# Mutating a minibinder against a Bacteroidota DUF4286 protein

The target was a DUF4286 domain-containing protein from Bacteroidota.

Target sequence: MLILNVTSKVAHRIEQEWKAWTKDVWIPRMLATGFFGEFRFCKLRENDDEEGRMYVVQMYCDSEENYQTFLNEYDELIRQEAYARFGDAFIAFRTVMETLH

Starting binder: MKTFRELFLERLKEQAKKYGFTLTSENGDESVSFKKETDKFIIELTVFFKGPNEAENPPGPSLFKIKDKEDLEEKAKATADTIMRIAMSIIALN

Predicted complex (target, then binder):
Amino acid sequence: MLILNVTSKVAHRIEQEWKAWTKDVWIPRMLATGFFGEFRFCKLRENDDEEGRMYVVQMYCDSEENYQTFLNEYDELIRQEAYARFGDAFIAFRTVMETLH
Amino acid sequence: MKTFRELFLERLKEQAKKYGFTLTSENGDESVSFKKETDKFIIELTVFFKGPNEAENPPGPSLFKIKDKEDLEEKAKATADTIMRIAMSIIALN
Repeated sequence: MLILNVTSKVAHRIEQEWKAWTKDVWIPRMLATGFFGEFRFCKLRENDDEEGRMYVVQMYCDSEENYQTFLNEYDELIRQEAYARFGDAFIAFRTVMETLH
Repeated sequence: MKTFRELFLERLKEQAKKYGFTLTSENGDESVSFKKETDKFIIELTVFFKGPNEAENPPGPSLFKIKDKEDLEEKAKATADTIMRIAMSIIALN
């Protein structure tokens, strides 16, 4: 199983718009690829500061082949949409975990 | 004078090494990647600075209310430290 974990620090001024877009646009699009079967969308409660708030989205994929297709065909386009909409008002980083069990 | 990105990257590489990550890719202005293996996971950590069509996602002044050069350095290093701390917490939780 592969866990695509995307952690985002989001400026306070865009927080509500970013949350709505993530929930109503980004996550549904990830699911619509058919490559991810589950998701979690969480706020990190103890990481708020004057710059922004921290959020996590986890997407779960059971197939290495499907994940590679996602990377080749969808990943760049979907990341570009977030950059185009929110620019430099958020930071995101990716922690991809492959389970060994 | 070093930029926010340069200070951030220097600190990120230092912190990643401390936590047992190996640098696997450094793609100029676009991204940096690290890899670690534990008993439970193979982990790849990636930080992106640009989108595939040169759209940018810089950890820069718009997110941070940077007051002066000292604050710039503090914020850049703190961002790198926070990324690594959270990455390790995510690994531990799963």

All structures and binding outcomes here came from computational prediction, not from measurement.

## Helix 2 opposite the target's Lys9

The T82E mutant seemingly had a higher predicted affinity than the starting binder. Thr82, in the binder's helix 2, had only grazed the target's Met54. Glutamate lay against the target's Lys9 and formed a salt bridge with it, which probably outweighed having the target's negative Asp49 nearby. The binder's Val47, Leu63 and Ile91 also gained contacts. This mutant became the template, meaning the best design so far, on which further mutations were made.

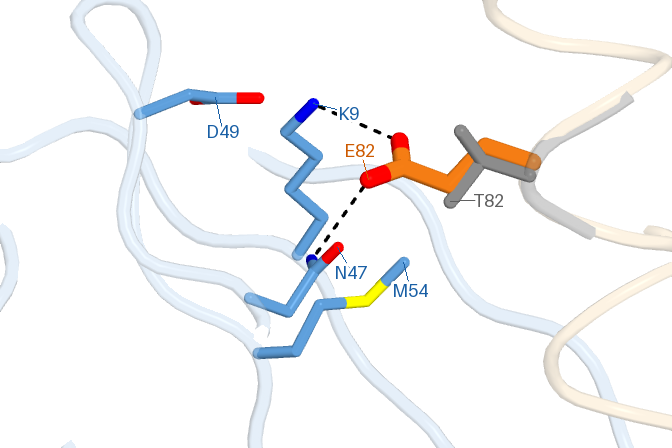
T82E with the target's Lys9, Asn47, Asp49 and Met54; in the close-ups, old side chains are gray, new ones orange and target residues blue. These views use one predicted model apiece and draw its polar contacts as dashes; a bond that most other predictions lack is treated as absent in the text.

## The loop around the binder's Ser62

With K40I+P61F+F64Q, the binder was predicted to bind far worse than the template. All these positions lay in loops. Ile40 kept the backbone hydrogen bond to the target's Leu100, but Phe61 hardly reached the target's Asp88, where proline had rested, and Gln64 gave up phenylalanine's contact with the target's Glu51. Binder Ser62 lost its backbone bond to target Arg13, and binder Lys75 its salt bridge to Glu51, suggesting that the loop and its surroundings had shifted.

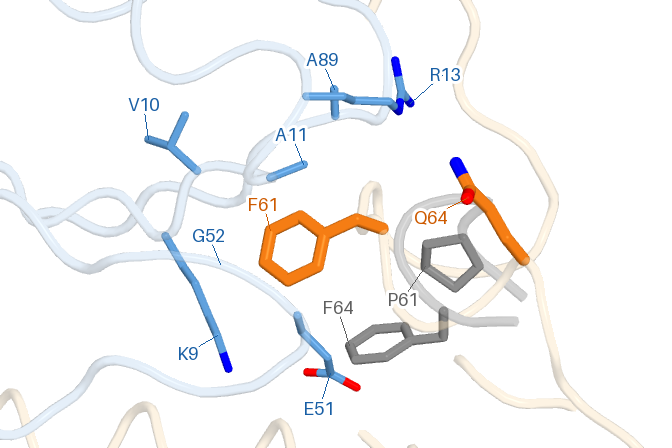
P61F and F64Q near the target's Arg13, Glu51 and Ala89, with the old binder superimposed on the new pose.

Introducing E44M+S62I+F64W sharply lowered predicted binding. Met44, in strand 3, still paired through its backbone with the target's Val96. Ser62 had hydrogen-bonded to the target's Arg13 and Asp88, and isoleucine, with no hydroxyl, kept none of that. Trp64 only brushed the target, and the binder's Leu63 came away from target Lys9, Ala11 and Ile91. Loss of the loop's polar anchor was a plausible cause, though not an isolated one.

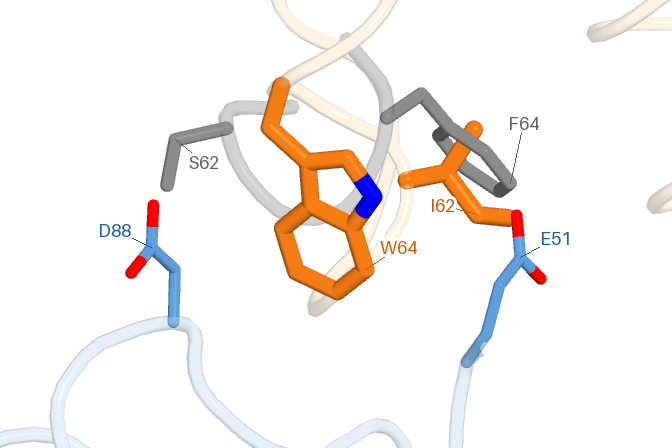
S62I and F64W with the target's Glu51 and Asp88, the old binder overlaid on the new pose.

## Strand 3 and the nearby loops

The binder with K40Y+V47T+I83V came out as a much weaker predicted hit than the template. Tyr40 retained the backbone bond to target Leu100, while Thr47 in strand 3 and Val83 in helix 2 both still met the target's Phe93. A more polar side chain and a smaller one may have covered that ring less well. Farther off, hydrogen bonds from binder Ser62 to target Arg13 and from binder Asn94 to target Gln58 disappeared.

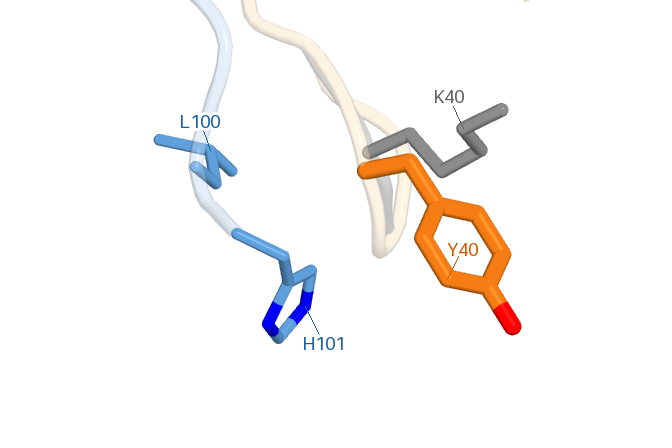
K40Y beside the target's Leu100 and His101.

One would expect T46D+K50L+K75D, going by the model, to bind more weakly than the template. Asp46 in strand 3 added a salt bridge to its backbone bond with the target's Arg94, and Leu50 touched the target's Tyr83 as the loop lysine had. In helix 2, however, reversing the charge of Lys75 removed its salt bridge with target Glu51, and binder Ser62 let go of target Arg13. The new ion pair apparently could not make up for these losses.

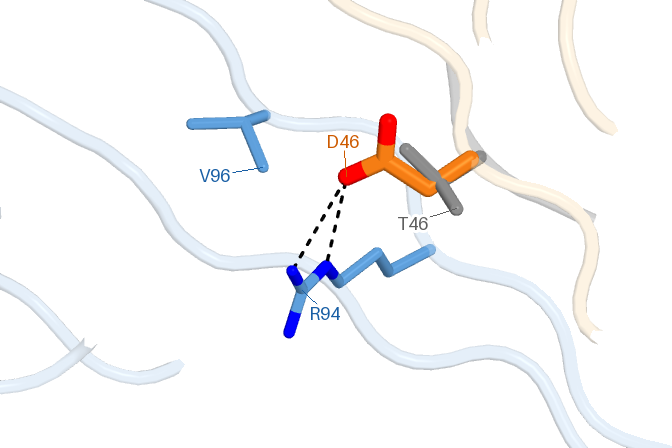
T46D with the target's Arg94 and Val96.

The L63M mutant was scored against the template, and its predicted binding was judged about equivalent. Methionine occupied the same patch as the loop leucine, among the target's Lys9, Ala11, Glu51, Ala89, Phe90 and Ile91, although a backbone bond to target Asp88 dropped out. A flexible hydrophobic side chain of similar size seemed an adequate substitute. The template kept leucine.

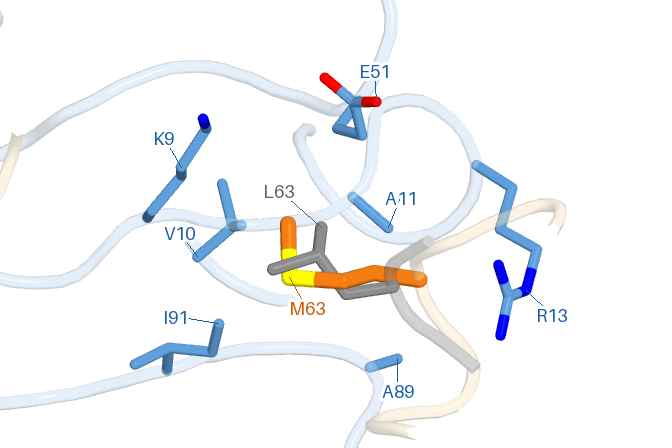
L63M among the target's Lys9, Ala11, Glu51, Ala89 and Ile91.

For L45F+F48M+P52L, the computed affinity appeared far lower than the template's. In strand 3, Phe45 still met the target's Phe93, and Met48 kept the contacts with target Arg79 and Arg94 and the backbone bond to Ala92. Leu52, in a loop, newly reached the target's Ile91. The contacts did not explain the drop; crowding at position 45 or the loss of proline's rigidity were only guesses.

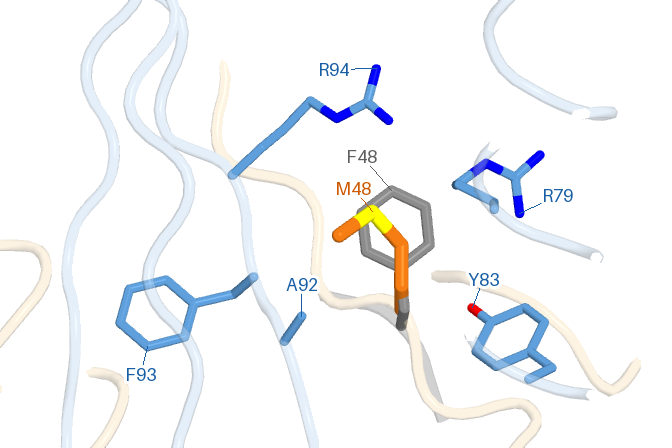
F48M with the target's Arg79, Tyr83, Ala92, Phe93 and Arg94.

When K40A alone was made, the binder was predicted to bind far worse. The backbone bond from this loop position to the target's Leu100 survived, and the binder's Lys50 even gained a contact with target Asp88. So the lysine side chain mattered in a way the contacts did not reveal, perhaps through long-range attraction to this acidic target or by shaping the loop.

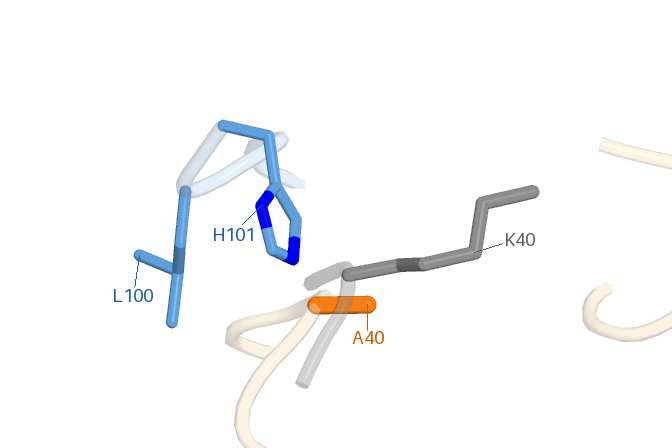
K40A next to the target's Leu100 and His101.

Introducing F41G cut predicted binding heavily. Phe41, in strand 3, had covered the target's Ile3, Met97 and Thr99, whereas glycine made no lasting contact. The flanking backbone bonds, binder Lys40 to target Leu100 and binder Ile42 to target Glu98, went too. Glycine buries almost nothing and favors strands poorly, so this end of the paired strands probably frayed.

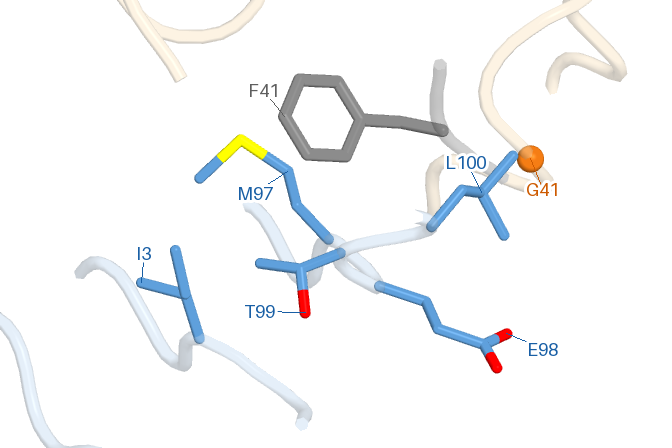
F41G with the target's Ile3, Met97, Glu98, Thr99 and Leu100.

## Helix 2 and the approach to strand 3

The binder with I42K+T79V+I86V was a stronger predicted hit than the template. Lys42 in strand 3 held on to the backbone bond and side-chain contact with the target's Glu98, but left Leu100. In helix 2, Val79 lost threonine's faint touch on target Ile91, and Val86 stayed against target Met54 and Phe93 while releasing Leu44. A positive charge beside Glu98 may have helped, although no salt bridge appeared and no mutation could be credited alone. All three were carried forward as the new template.

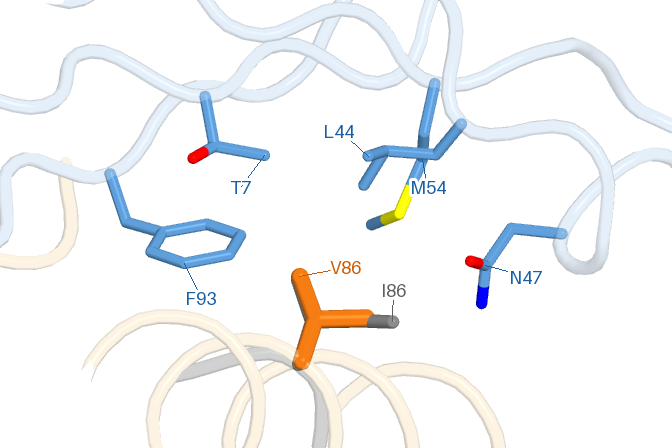
I86V with the target's Thr7, Leu44, Asn47, Met54 and Phe93.

The K40S mutant would be expected to bind more weakly than this new template. As with alanine, the backbone bond to target Leu100 remained. Small contact changes elsewhere, including the binder's Ile91 leaving target Met97, gave no clear explanation. A small polar residue did not seem to replace what lysine supplied either.

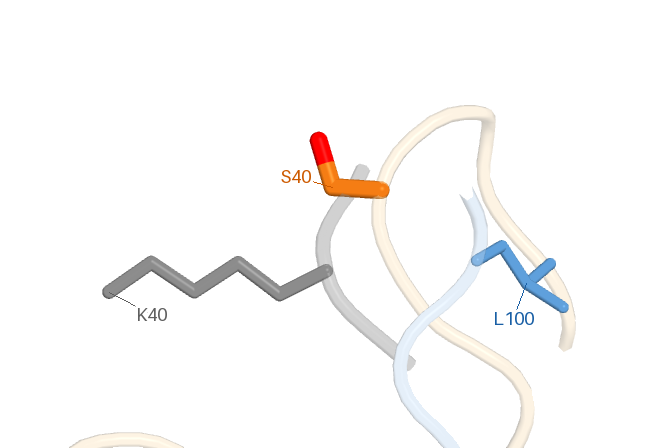
K40S beside the target's Leu100.

Set against the template, D39N was judged roughly equivalent in predicted binding. Aspartate and asparagine at this loop position both only skimmed the target's Leu100, so the charge here seemed to matter little. The mutation was not kept.

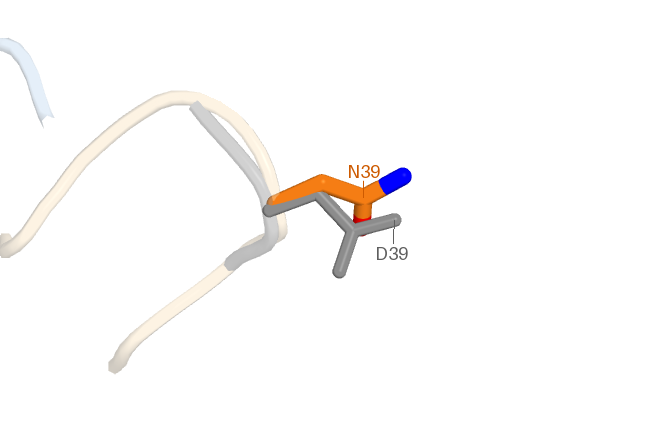
D39N, with no target residue near enough to be drawn.

## The ends of strand 3 and the Ser62 loop

Seemingly, K50W had about the same predicted affinity as the template. The loop lysine had leaned on the target's Tyr83. Tryptophan lay against target Asp88 and Ile91 instead, while the backbone of binder Phe49 hydrogen-bonded to Tyr83. This looked like an even trade of contacts, and the template stayed unchanged.

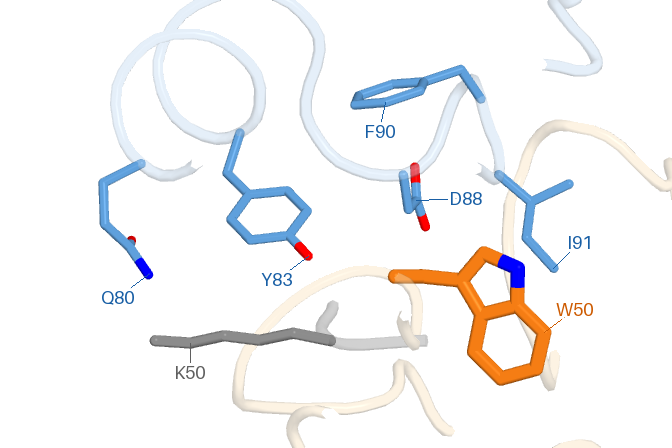
K50W with the target's Tyr83, Asp88, Phe90 and Ile91.

With F41M+I43V+L63I in place, the binder was modelled to bind worse. In strand 3, Met41 reached target Met97 but no longer Ile3 or Thr99, while Val43 settled against Met97. In the loop, Ile63 gained target Val10 but lost Glu51 and Ile91. Methionine may have been too narrow to replace the ring at 41, and beta-branched isoleucine may have fitted position 63 less well than leucine or methionine.

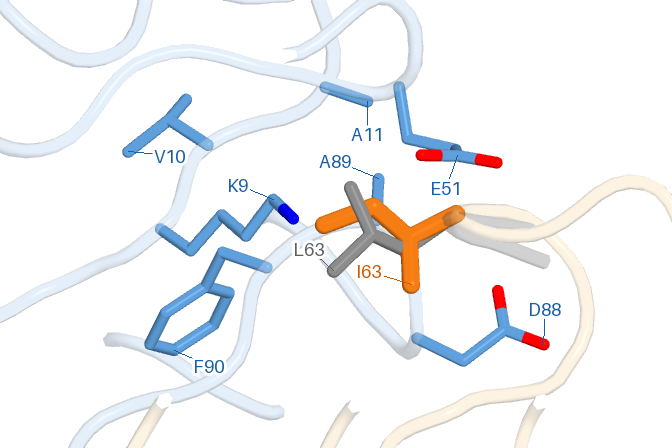
L63I among the target's Lys9, Val10, Ala11, Glu51 and Ala89.

Introducing F41N+F48W+I90S lowered predicted binding. Asn41 abandoned the target's Ile3, Met97 and Thr99, and Ser90 in helix 2 scarcely reached the target's Asn5, against which isoleucine had rested. Trp48 preserved phenylalanine's contacts and added target Phe93. The smaller, polar replacements were the likelier culprits, consistent with the earlier losses at position 41, but the effects could not be separated.

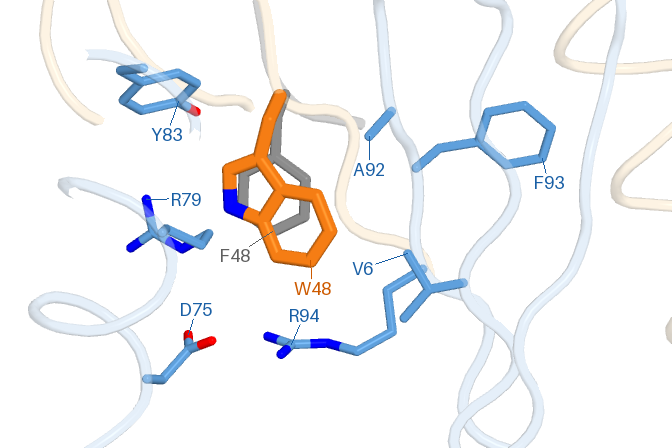
F48W with the target's Arg79, Tyr83, Ala92, Phe93 and Arg94.

The binder with P61E+S62F+F64R was a weaker predicted hit than the template. Glu61 formed a salt bridge with the target's Arg13 and a backbone bond with its Asp88, though that brought like charges together, and Arg64 paired with Asp88. Phe62 gave up serine's hydrogen bonds and moved onto much of the patch held by binder Leu63, which lost target Ala11, Ala89 and Ile91. The rearranged loop apparently fitted less well despite its new salt bridges.

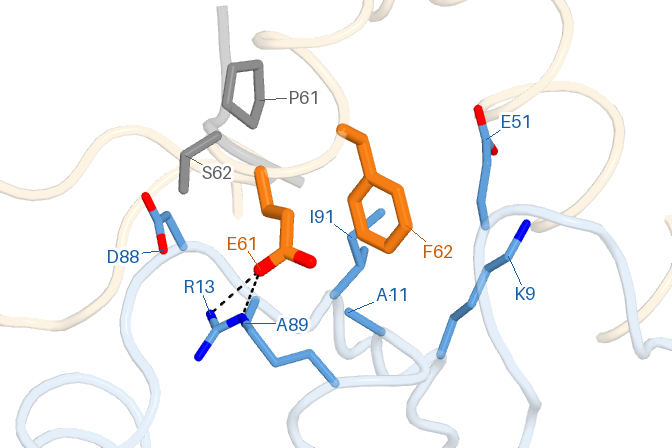
S62F and P61E near the target's Lys9, Arg13, Asp88 and Ile91, with the old binder superimposed on the new pose.

## The whole interface

The best design carried I42K+T79V+T82E+I86V. It was predicted to bind far better than the starting binder, with a confidently modelled interface.

Final binder: MKTFRELFLERLKEQAKKYGFTLTSENGDESVSFKKETDKFKIELTVFFKGPNEAENPPGPSLFKIKDKEDLEEKAKAVADEIMRVAMSIIALN

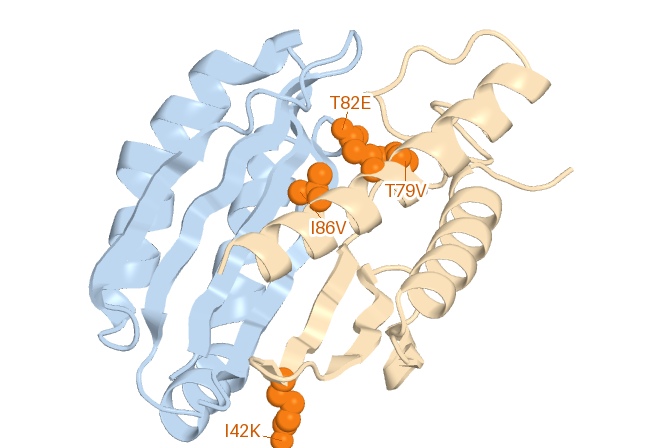
The final complex, with the target pale blue, the binder pale orange and side chains that differ from the start as orange spheres.

The predictions favored a binder whose strand 3 paired backbone to backbone with the target from Ala92 to Leu100. Along it, they preferred Phe41 over the target's Ile3, Met97 and Thr99, and lysine at binder position 40, for reasons that stayed unclear. Binder residues 45, 47, 83 and 86 supplied aliphatic side chains around the target's Phe93, and Phe48 lay against its Arg79 and Arg94, though these were only tested in combination.

In helix 2, the clearest gain came from glutamate at 82, facing the target's Lys9, and the best design also kept Lys75 opposite target Glu51. The binder's loop was best served by a small hydrogen-bonding Ser62 at target Arg13 and Asp88, followed by leucine or methionine at 63. Positions 39 and 50 tolerated the single swaps tried.

The predictions argued against replacing Lys40, shrinking Phe41, putting bulky hydrophobic residues at 62, and adding salt bridges at the expense of existing anchors.